Substitutions in a nanobody against a Gordonia lipoprotein

The target is an LpqN/LpqT family lipoprotein from Gordonia. Its site spans several strands and the neighboring helices and loops, mixing hydrophobic side chains with polar and charged ones. The binder is a nanobody, whose variable loops are called CDR1, CDR2 and CDR3.

Target sequence: MSIALTRFIVDSSVDVNDLLDHAFVESRGLPGWIEDRADRFPVSNRTEGGTIQAGRWVGPDGRSRYLANKDVLYQRANVVYLLQTSATTASTSTTVQAGLQDIVVSAHLED

Starting nanobody: ELQLVESGGGLVQAGGSLTVSCAASGFTLSKMLTGWSRQAPGKERELVAMIRTDGIDYYADTVEGRFTISRDNAKNTLYLQMNSLKPEDTAMYYCVAGLTPVMDLENPDLNYWGQGTQVTVSG

Modelled complex:
Amino acid sequence: MSIALTRFIVDSSVDVNDLLDHAFVESRGLPGWIEDRADRFPVSNRTEGGTIQAGRWVGPDGRSRYLANKDVLYQRANVVYLLQTSATTASTSTTVQAGLQDIVVSAHLED
Amino acid sequence: ELQLVESGGGLVQAGGSLTVSCAASGFTLSKMLTGWSRQAPGKERELVAMIRTDGIDYYADTVEGRFTISRDNAKNTLYLQMNSLKPEDTAMYYCVAGLTPVMDLENPDLNYWGQGTQVTVSG
Repeated sequence: MSIALTRFIVDSSVDVNDLLDHAFVESRGLPGWIEDRADRFPVSNRTEGGTIQAGRWVGPDGRSRYLANKDVLYQRANVVYLLQTSATTASTSTTVQAGLQDIVVSAHLED
Repeated sequence: ELQLVESGGGLVQAGGSLTVSCAASGFTLSKMLTGWSRQAPGKERELVAMIRTDGIDYYADTVEGRFTISRDNAKNTLYLQMNSLKPEDTAMYYCVAGLTPVMDLENPDLNYWGQGTQVTVSG
């Protein structure tokens, strides 16, 4: 079970809408992907929008793995920042999986 | 057999440039989230750059503007061009191919890792 929070800088020439339009491509290419959720949320006063995705896939060892991911984009002075919150587990417990999704979905920028 | 092989590391003076590369075999880099991580002695691993299947690249704050990730799909090879190198860039650099949209540096069973290539910046 892993939970990660990472901030990246995206090249300033990247169109935020193109980035969000393709946010689900990599996970949908994972072996045996079954999507539970794929939501896009709109631009707001503080963000350029984002996505929430959750699903299951078959890992290299043949075991089912759960993934939940939240991407939030924001722009300051022509710099695009990407905040990713992600969780993964090999647990098949729907209680564990739902708990991880709640953690990921509740993540937000502090100040 | 799935393999990632890094090369191009070495000793370089501060302010210098170096390119490291990663040749992949047994799978197609352009179909995965791939990137570079590094680990300096006594420090935690740091994800420094990654590139999506659609070619969009991301950088850690510590390297933005100095490092450039790229992928040559015909050669199935990932590159990291490092410019304006500083002593704090001294580290073992690892090629990483992710199986998820976010790399899990603490769970190696979910990622493919190379053996690493050492970059040492003197000055």

Every structure and change in binding described here is computed, and none has been checked by experiment. Numbering runs sequentially along each chain, without an antibody scheme. Residues belong to the nanobody unless marked as the target's. Each variant is made from, and compared with, the current lead, which is initially the starting nanobody.

What do R52->M and Y58->R do? In CDR2, R52 hydrogen-bonds to the backbone of target L19 and lies against target L19 and E26. Y58 rests on target F8, V10, L19 and L82.

Result: The variant ranks far worse and cannot be placed reliably on the target. Methionine cannot make arginine's hydrogen bond, and a charge at 58 probably suits the hydrophobic patch poorly.

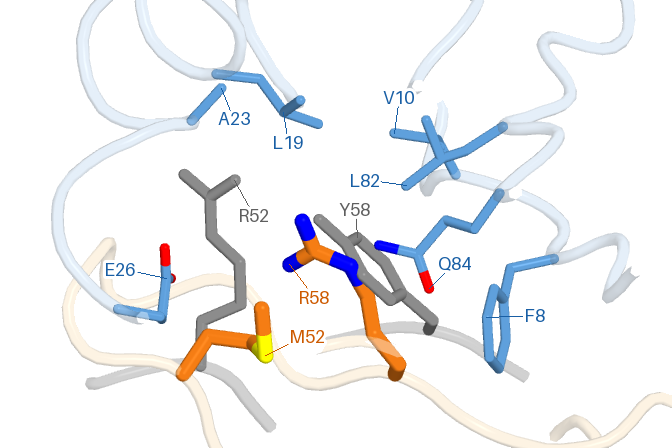
Y58->R and R52->M, with old side chains in gray, new ones in orange, and target residues including F8, L19 and E26 in blue. In every panel, a dashed line is a polar contact in that particular model; a bond that most other predictions lack is treated as absent in the text.

How do T53->D, Y59->L and L99->I fare? T53 hydrogen-bonds to target E26 through side chain and backbone, Y59 pairs backbones with target I9, and L99 in CDR3 touches target P60.

Result: Predicted binding is far worse, with no dependable bound structure. Repulsion between D53 and target E26 is one plausible cause.

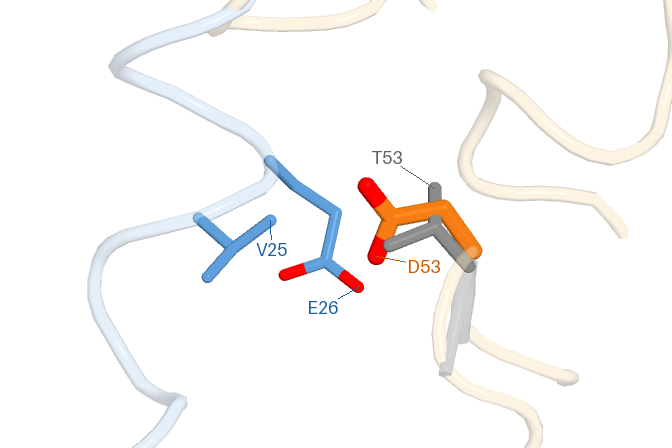
T53->D, overlaid on the earlier design's pose, beside target V25 and E26.

What about Y58->P with N107->H? Y58 covers the hydrophobic patch around target F8, while N107 in CDR3 makes no lasting contact.

Result: The pair is computed to be highly unfavorable, and its placement is uncertain. Proline removes the aromatic ring and may distort the backbone beside the pairing with target I9.

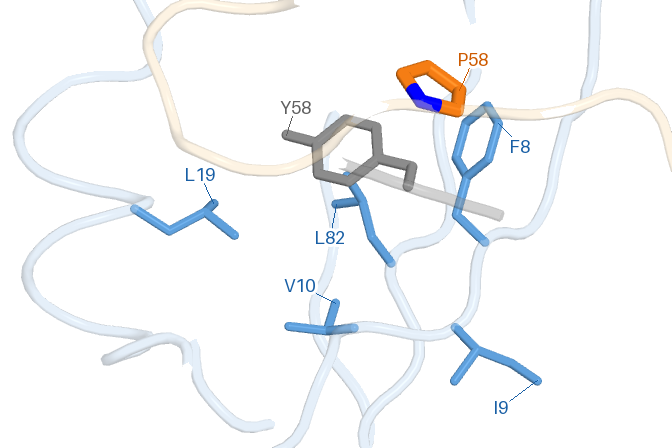
Y58->P near target F8, V10, L19 and L82.

What follows from R52->T and D104->P? R52 bonds to the backbone of target L19, and D104 in CDR3 hydrogen-bonds to target S2.

Result: This variant ranks worse, and no clear binding geometry emerges. Threonine is probably too short to replace arginine and proline lacks a polar side chain, so either could contribute.

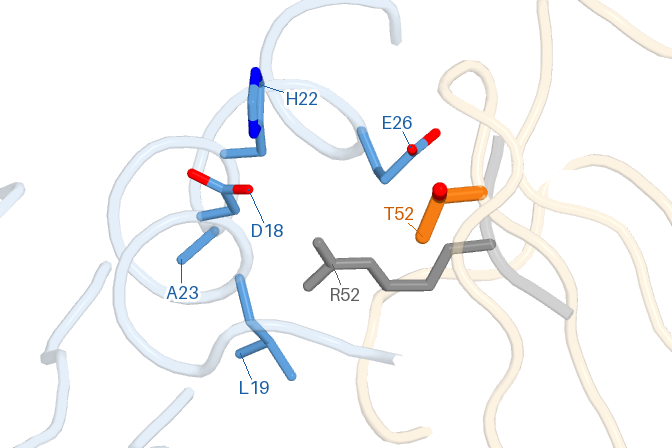
R52->T beside target L19, H22 and E26.

How do D57->T, E106->D and L110->D compare? D57 in CDR2 only grazes target D11. In CDR3, E106 has no persistent partner and L110 leans on target R65.

Result: They are predicted to boost binding, and all three enter the current lead. T57 pairs backbones with target D11, D110 forms a salt bridge with target R65, and D106 has no stable contact in this model. Removing an acid near an acid and adding one near an arginine may both help.

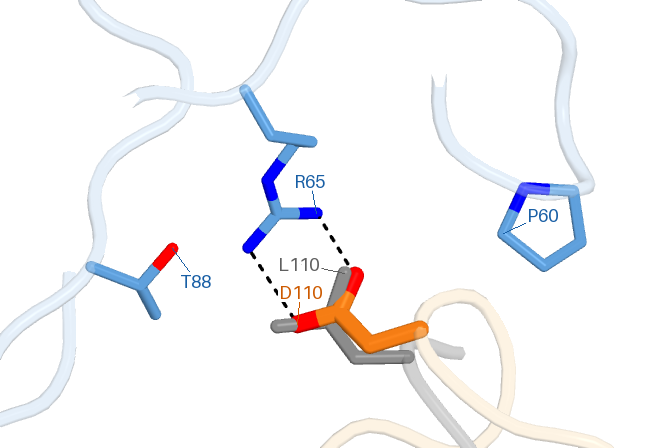
L110->D with target P60, R65 and T88.

What happens with L33->D and N111->Y? L33 in CDR1 brushes target E26, and N111 in CDR3 just reaches target P60.

Result: The substitutions are expected to hurt badly, and the complex cannot be modelled with confidence. An added negative charge near target E26 may be responsible.

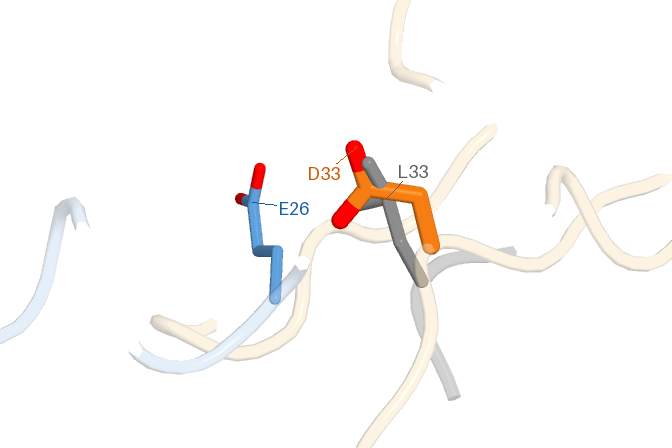
L33->D next to target E26.

What does Y59->R do alone? Y59 meets the target through its backbone hydrogen bond with target I9.

Result: It ranks better and joins the current lead. The backbone bond stays. Elsewhere, A60 gains contact with target F8, M103 with target L82 and D104 with target A4, while E64 leaves target I9. The interface may settle differently, but no contact of the arginine side chain explains the gain.

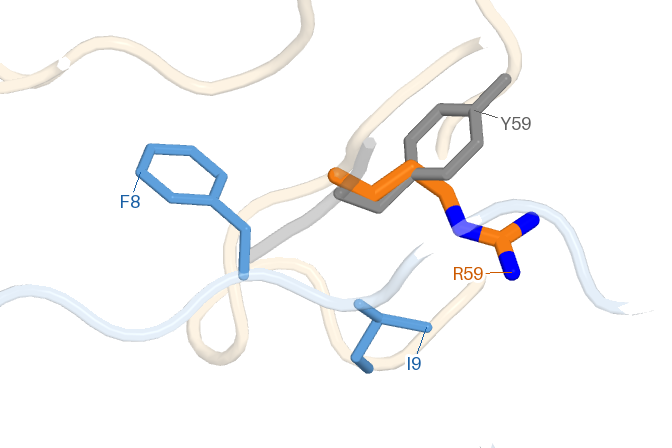
Y59->R alongside target F8 and I9.

What comes of V102->H and D104->L in CDR3? V102 sits on target L67, S86 and T88, while D104 bonds to target S2 and touches target A4.

Result: The variant is predicted to bind far worse. H102 touches target N69 and S86, but L104 finds no steady partner. The backbone bond from P101 to target Q84 disappears, and A60 and M103 leave target F8, suggesting that the larger histidine or the lost polar contact shifts the loop.

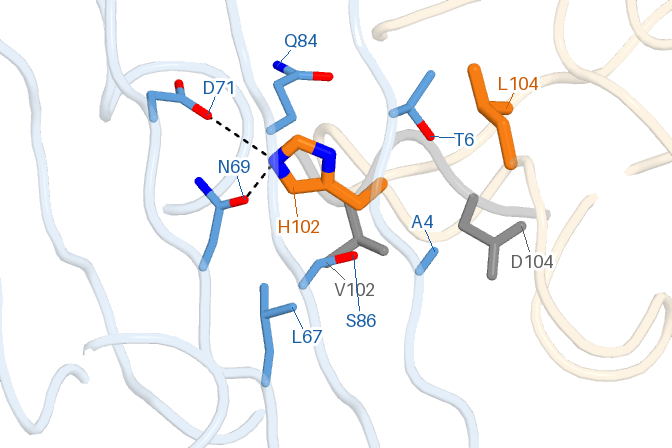
V102->H and D104->L among target A4, L67, N69 and S86.

How does the nanobody respond to R52->V and Y58->I? R52 reaches target L19 and E26, and Y58 lies on target F8, V10 and L82.

Result: It ranks far worse, with no trustworthy placement. These shorter, branched side chains probably supply neither arginine's reach and hydrogen bond nor tyrosine's broad face.

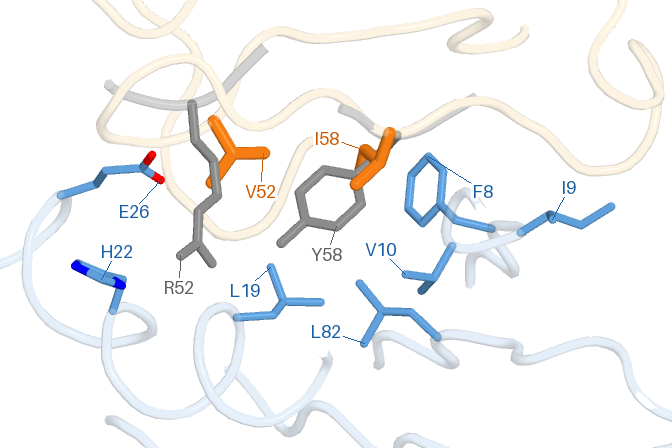
Y58->I and R52->V near target F8, V10, L19 and E26.

And Y58->H with R59->Y? Y58 occupies the patch around target F8, and R59 pairs backbones with target I9.

Result: Together they are predicted to diminish binding sharply, leaving the bound arrangement unresolved. Earlier leads docked with tyrosine at 59, so the smaller, more polar ring at 58 is the likelier cause.

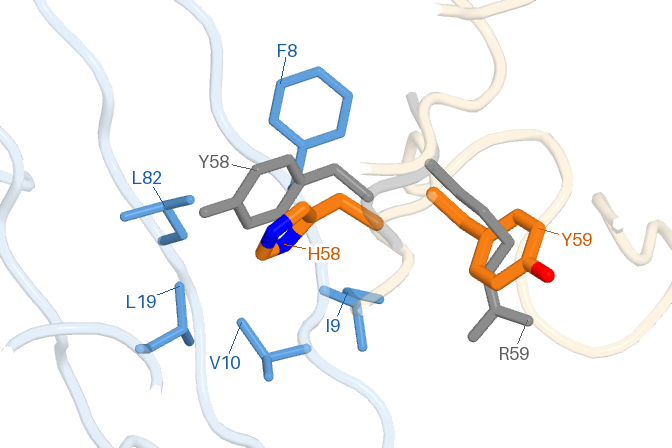
Y58->H and R59->Y with target F8, I9, V10 and L82.

What is the effect of V102->Y and D104->R? V102 contacts target L67, S86 and T88, and D104 contacts target S2 and A4.

Result: The computed effect is strongly unfavorable. Y102 hydrogen-bonds to target Q53 and touches target L67, N69 and Q84, and R104 keeps a bond to target S2. However, M103 loses target L82 and Q84, and A60 loses target F8. The added bulk may make contacts at its neighbors' expense.

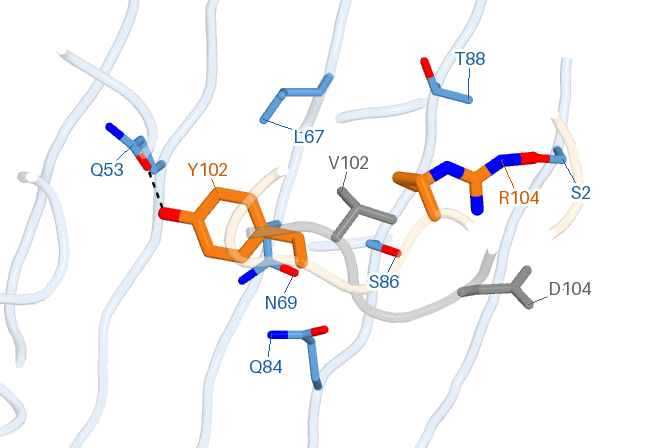
V102->Y and D104->R among target S2, Q53, L67 and Q84.

Where do V102->T and M103->F rank? V102 rests on target L67, S86 and T88. M103 touches target F8, L82 and Q84, with a backbone hydrogen bond to the last.

Result: They rank about level with the current lead, which stays. T102 keeps valine's contacts and adds target N69, while F103 loses target L82 and the backbone bond. D104 trades target A4 for a hydrogen bond to target T88, and A60 leaves target F8. Gains and losses may cancel.

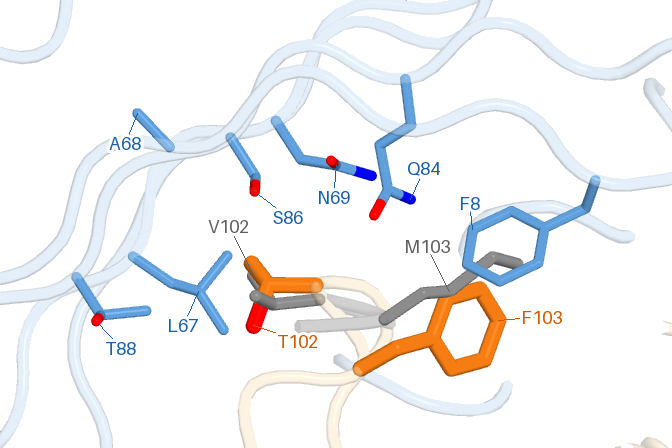
V102->T and M103->F near target F8, L67, N69 and Q84.

What do R52->S and I56->L change? R52 bonds to the backbone of target L19, and I56 in CDR2 nestles against target V14 and L19.

Result: Predicted binding falls steeply, and the model settles on no reliable complex. Serine probably cannot reach the target backbone, though the altered shape at 56 may also matter.

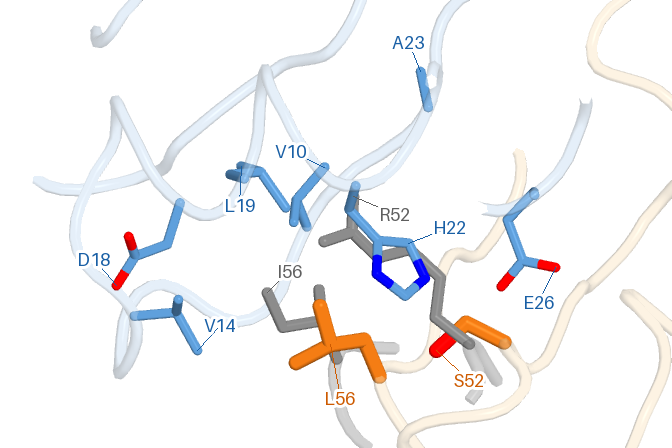
R52->S and I56->L beside target V14, L19 and E26.

How about T53->N, I56->L and D110->W? T53 hydrogen-bonds to target E26, I56 touches target V14 and L19, and D110 lies against target W57 while salt-bridging to target R65.

Result: The combination ranks far worse, and its position on the target is unclear. Tryptophan cannot form the salt bridge, but that cost cannot be separated from the CDR2 substitutions.

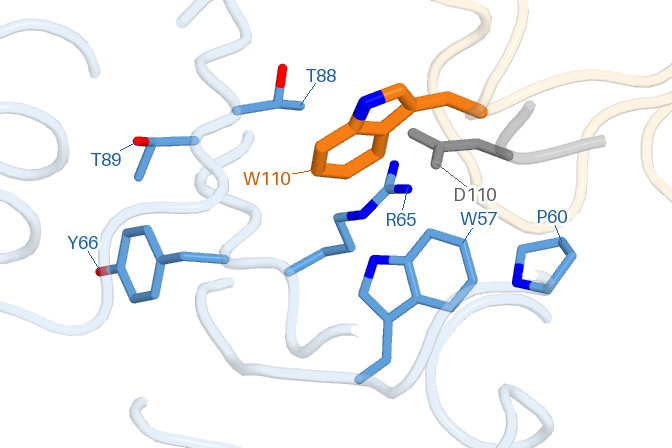
D110->W with target W57, P60 and R65.

What happens with R59->Y, D106->Y and D109->F? R59 pairs backbones with target I9. In the current lead's CDR3, D106 hydrogen-bonds to target S2 and D109 skims target P60.

Result: The set is expected to hurt. Y59 keeps the pairing, F109 meets target R65 and E64 regains target I9. Y106 loses target S2, however, A60 and M103 leave target F8, and M103 also leaves target L82. The new packing apparently does not cover these losses.

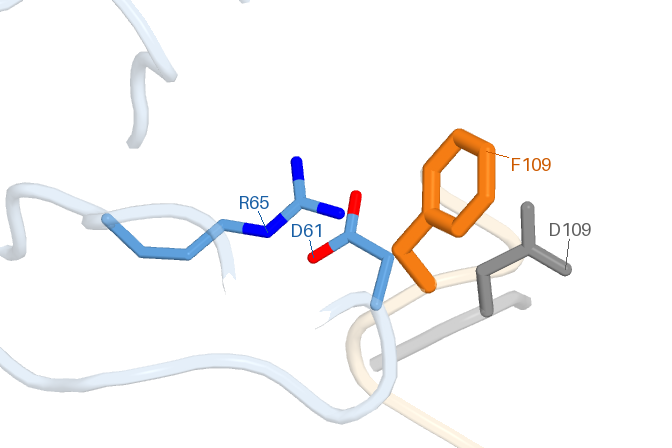
D109->F near target D61 and R65.

How do D104->I, D110->I and Y112->W fare in CDR3? D104 bonds to target S2, D110 salt-bridges to target R65, and Y112 lightly contacts target P60.

Result: They are computed to be very unfavorable. I104 touches target T88, I110 target W57 and R65, and W112 target P60, but both aspartates' polar bonds vanish, as does the bond from R52 to target L19. New bonds from T57 and R59 to target D11 do not compensate. Hydrophobic contact seems a poor replacement here.

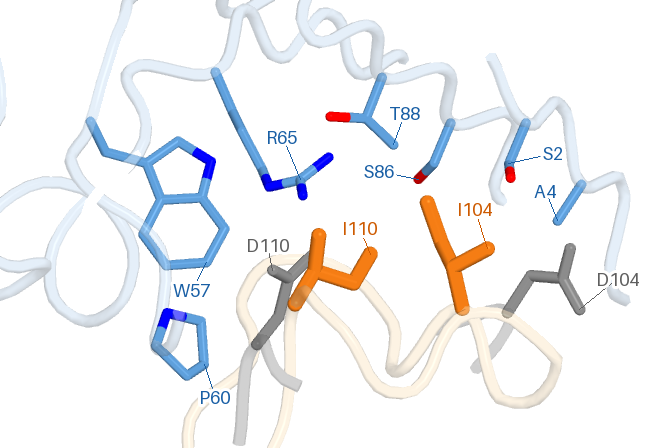
D110->I and D104->I among target S2, W57, R65 and T88.

What does R52->T do by itself? R52 lies along target L19 and E26 and hydrogen-bonds to the former's backbone.

Result: This variant is predicted to bind far worse. T52 still touches target E26 but loses target L19 entirely, and L33, A60 and V102 each shed a contact. The substitution isolates the value of arginine, which probably lies in its length and hydrogen-bonding tip.

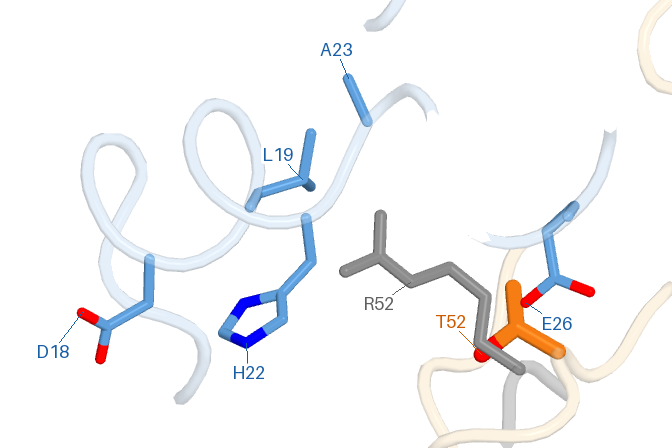
R52->T beside target L19, A23 and E26.

What follows from R59->F and V102->N? R59 pairs backbones with target I9, and V102 sits on target L67, S86 and T88.

Result: The pair ranks better, and both are kept. F59 preserves the pairing and E64 returns to target I9, while L33 leaves target E26 and A60 leaves target F8. N102 still touches target S86 and hydrogen-bonds to target N69 and the backbone of target A87. A compact amide plausibly suits this polar spot, though neither substitution is tested alone.

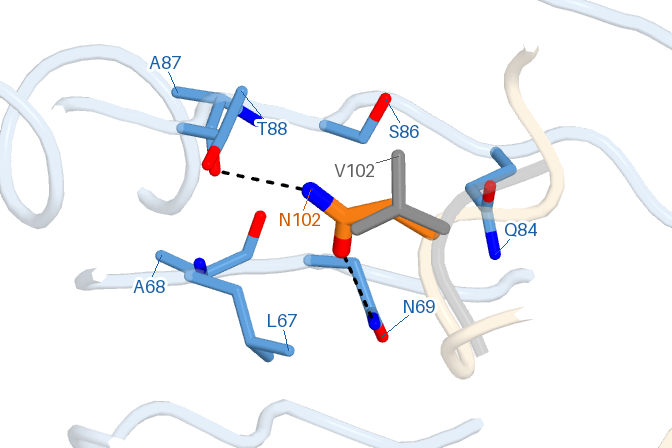
V102->N with target N69, S86 and A87.

This last variant is the best overall and ranks far better than the start. It carries D57->T, Y59->F, V102->N, E106->D and L110->D.

Final nanobody: ELQLVESGGGLVQAGGSLTVSCAASGFTLSKMLTGWSRQAPGKERELVAMIRTDGITYFADTVEGRFTISRDNAKNTLYLQMNSLKPEDTAMYYCVAGLTPNMDLDNPDDNYWGQGTQVTVSG

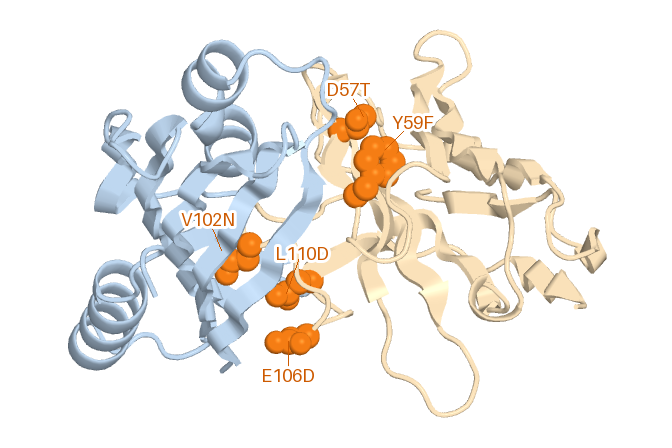
The whole final complex, with the target pale blue, the nanobody pale orange, and side chains that differ from the start as orange spheres.

What does this target want from a binder? In CDR2, the predictions favor arginine at 52, reaching the backbone of target L19, and tyrosine at 58, covering target F8, V10 and L82. Only the evidence for 52 includes a lone substitution. The best design also keeps a small hydrogen-bonding threonine at 53 for target E26 and a hydrophobic isoleucine at 56 for target V14 and L19. Positions 57 and 59 pair backbones with target D11 and I9, with neutral threonine at 57 and either arginine or phenylalanine at 59 in the highest-ranked designs.

In CDR3, the predictions favor a compact side chain at 102, with asparagine able to bond to target N69 and A87, and an acid at 110 facing target R65. T100, P101 and M103 supply packing around target W57, Q53 and F8, respectively, and D106 bonds to target S2.

The predictions disfavor shortening 52 or replacing the tyrosine at 58. Judging from combined substitutions, they also disfavor acids near target E26, bulky rings at 102, and hydrophobic replacements for the CDR3 aspartates.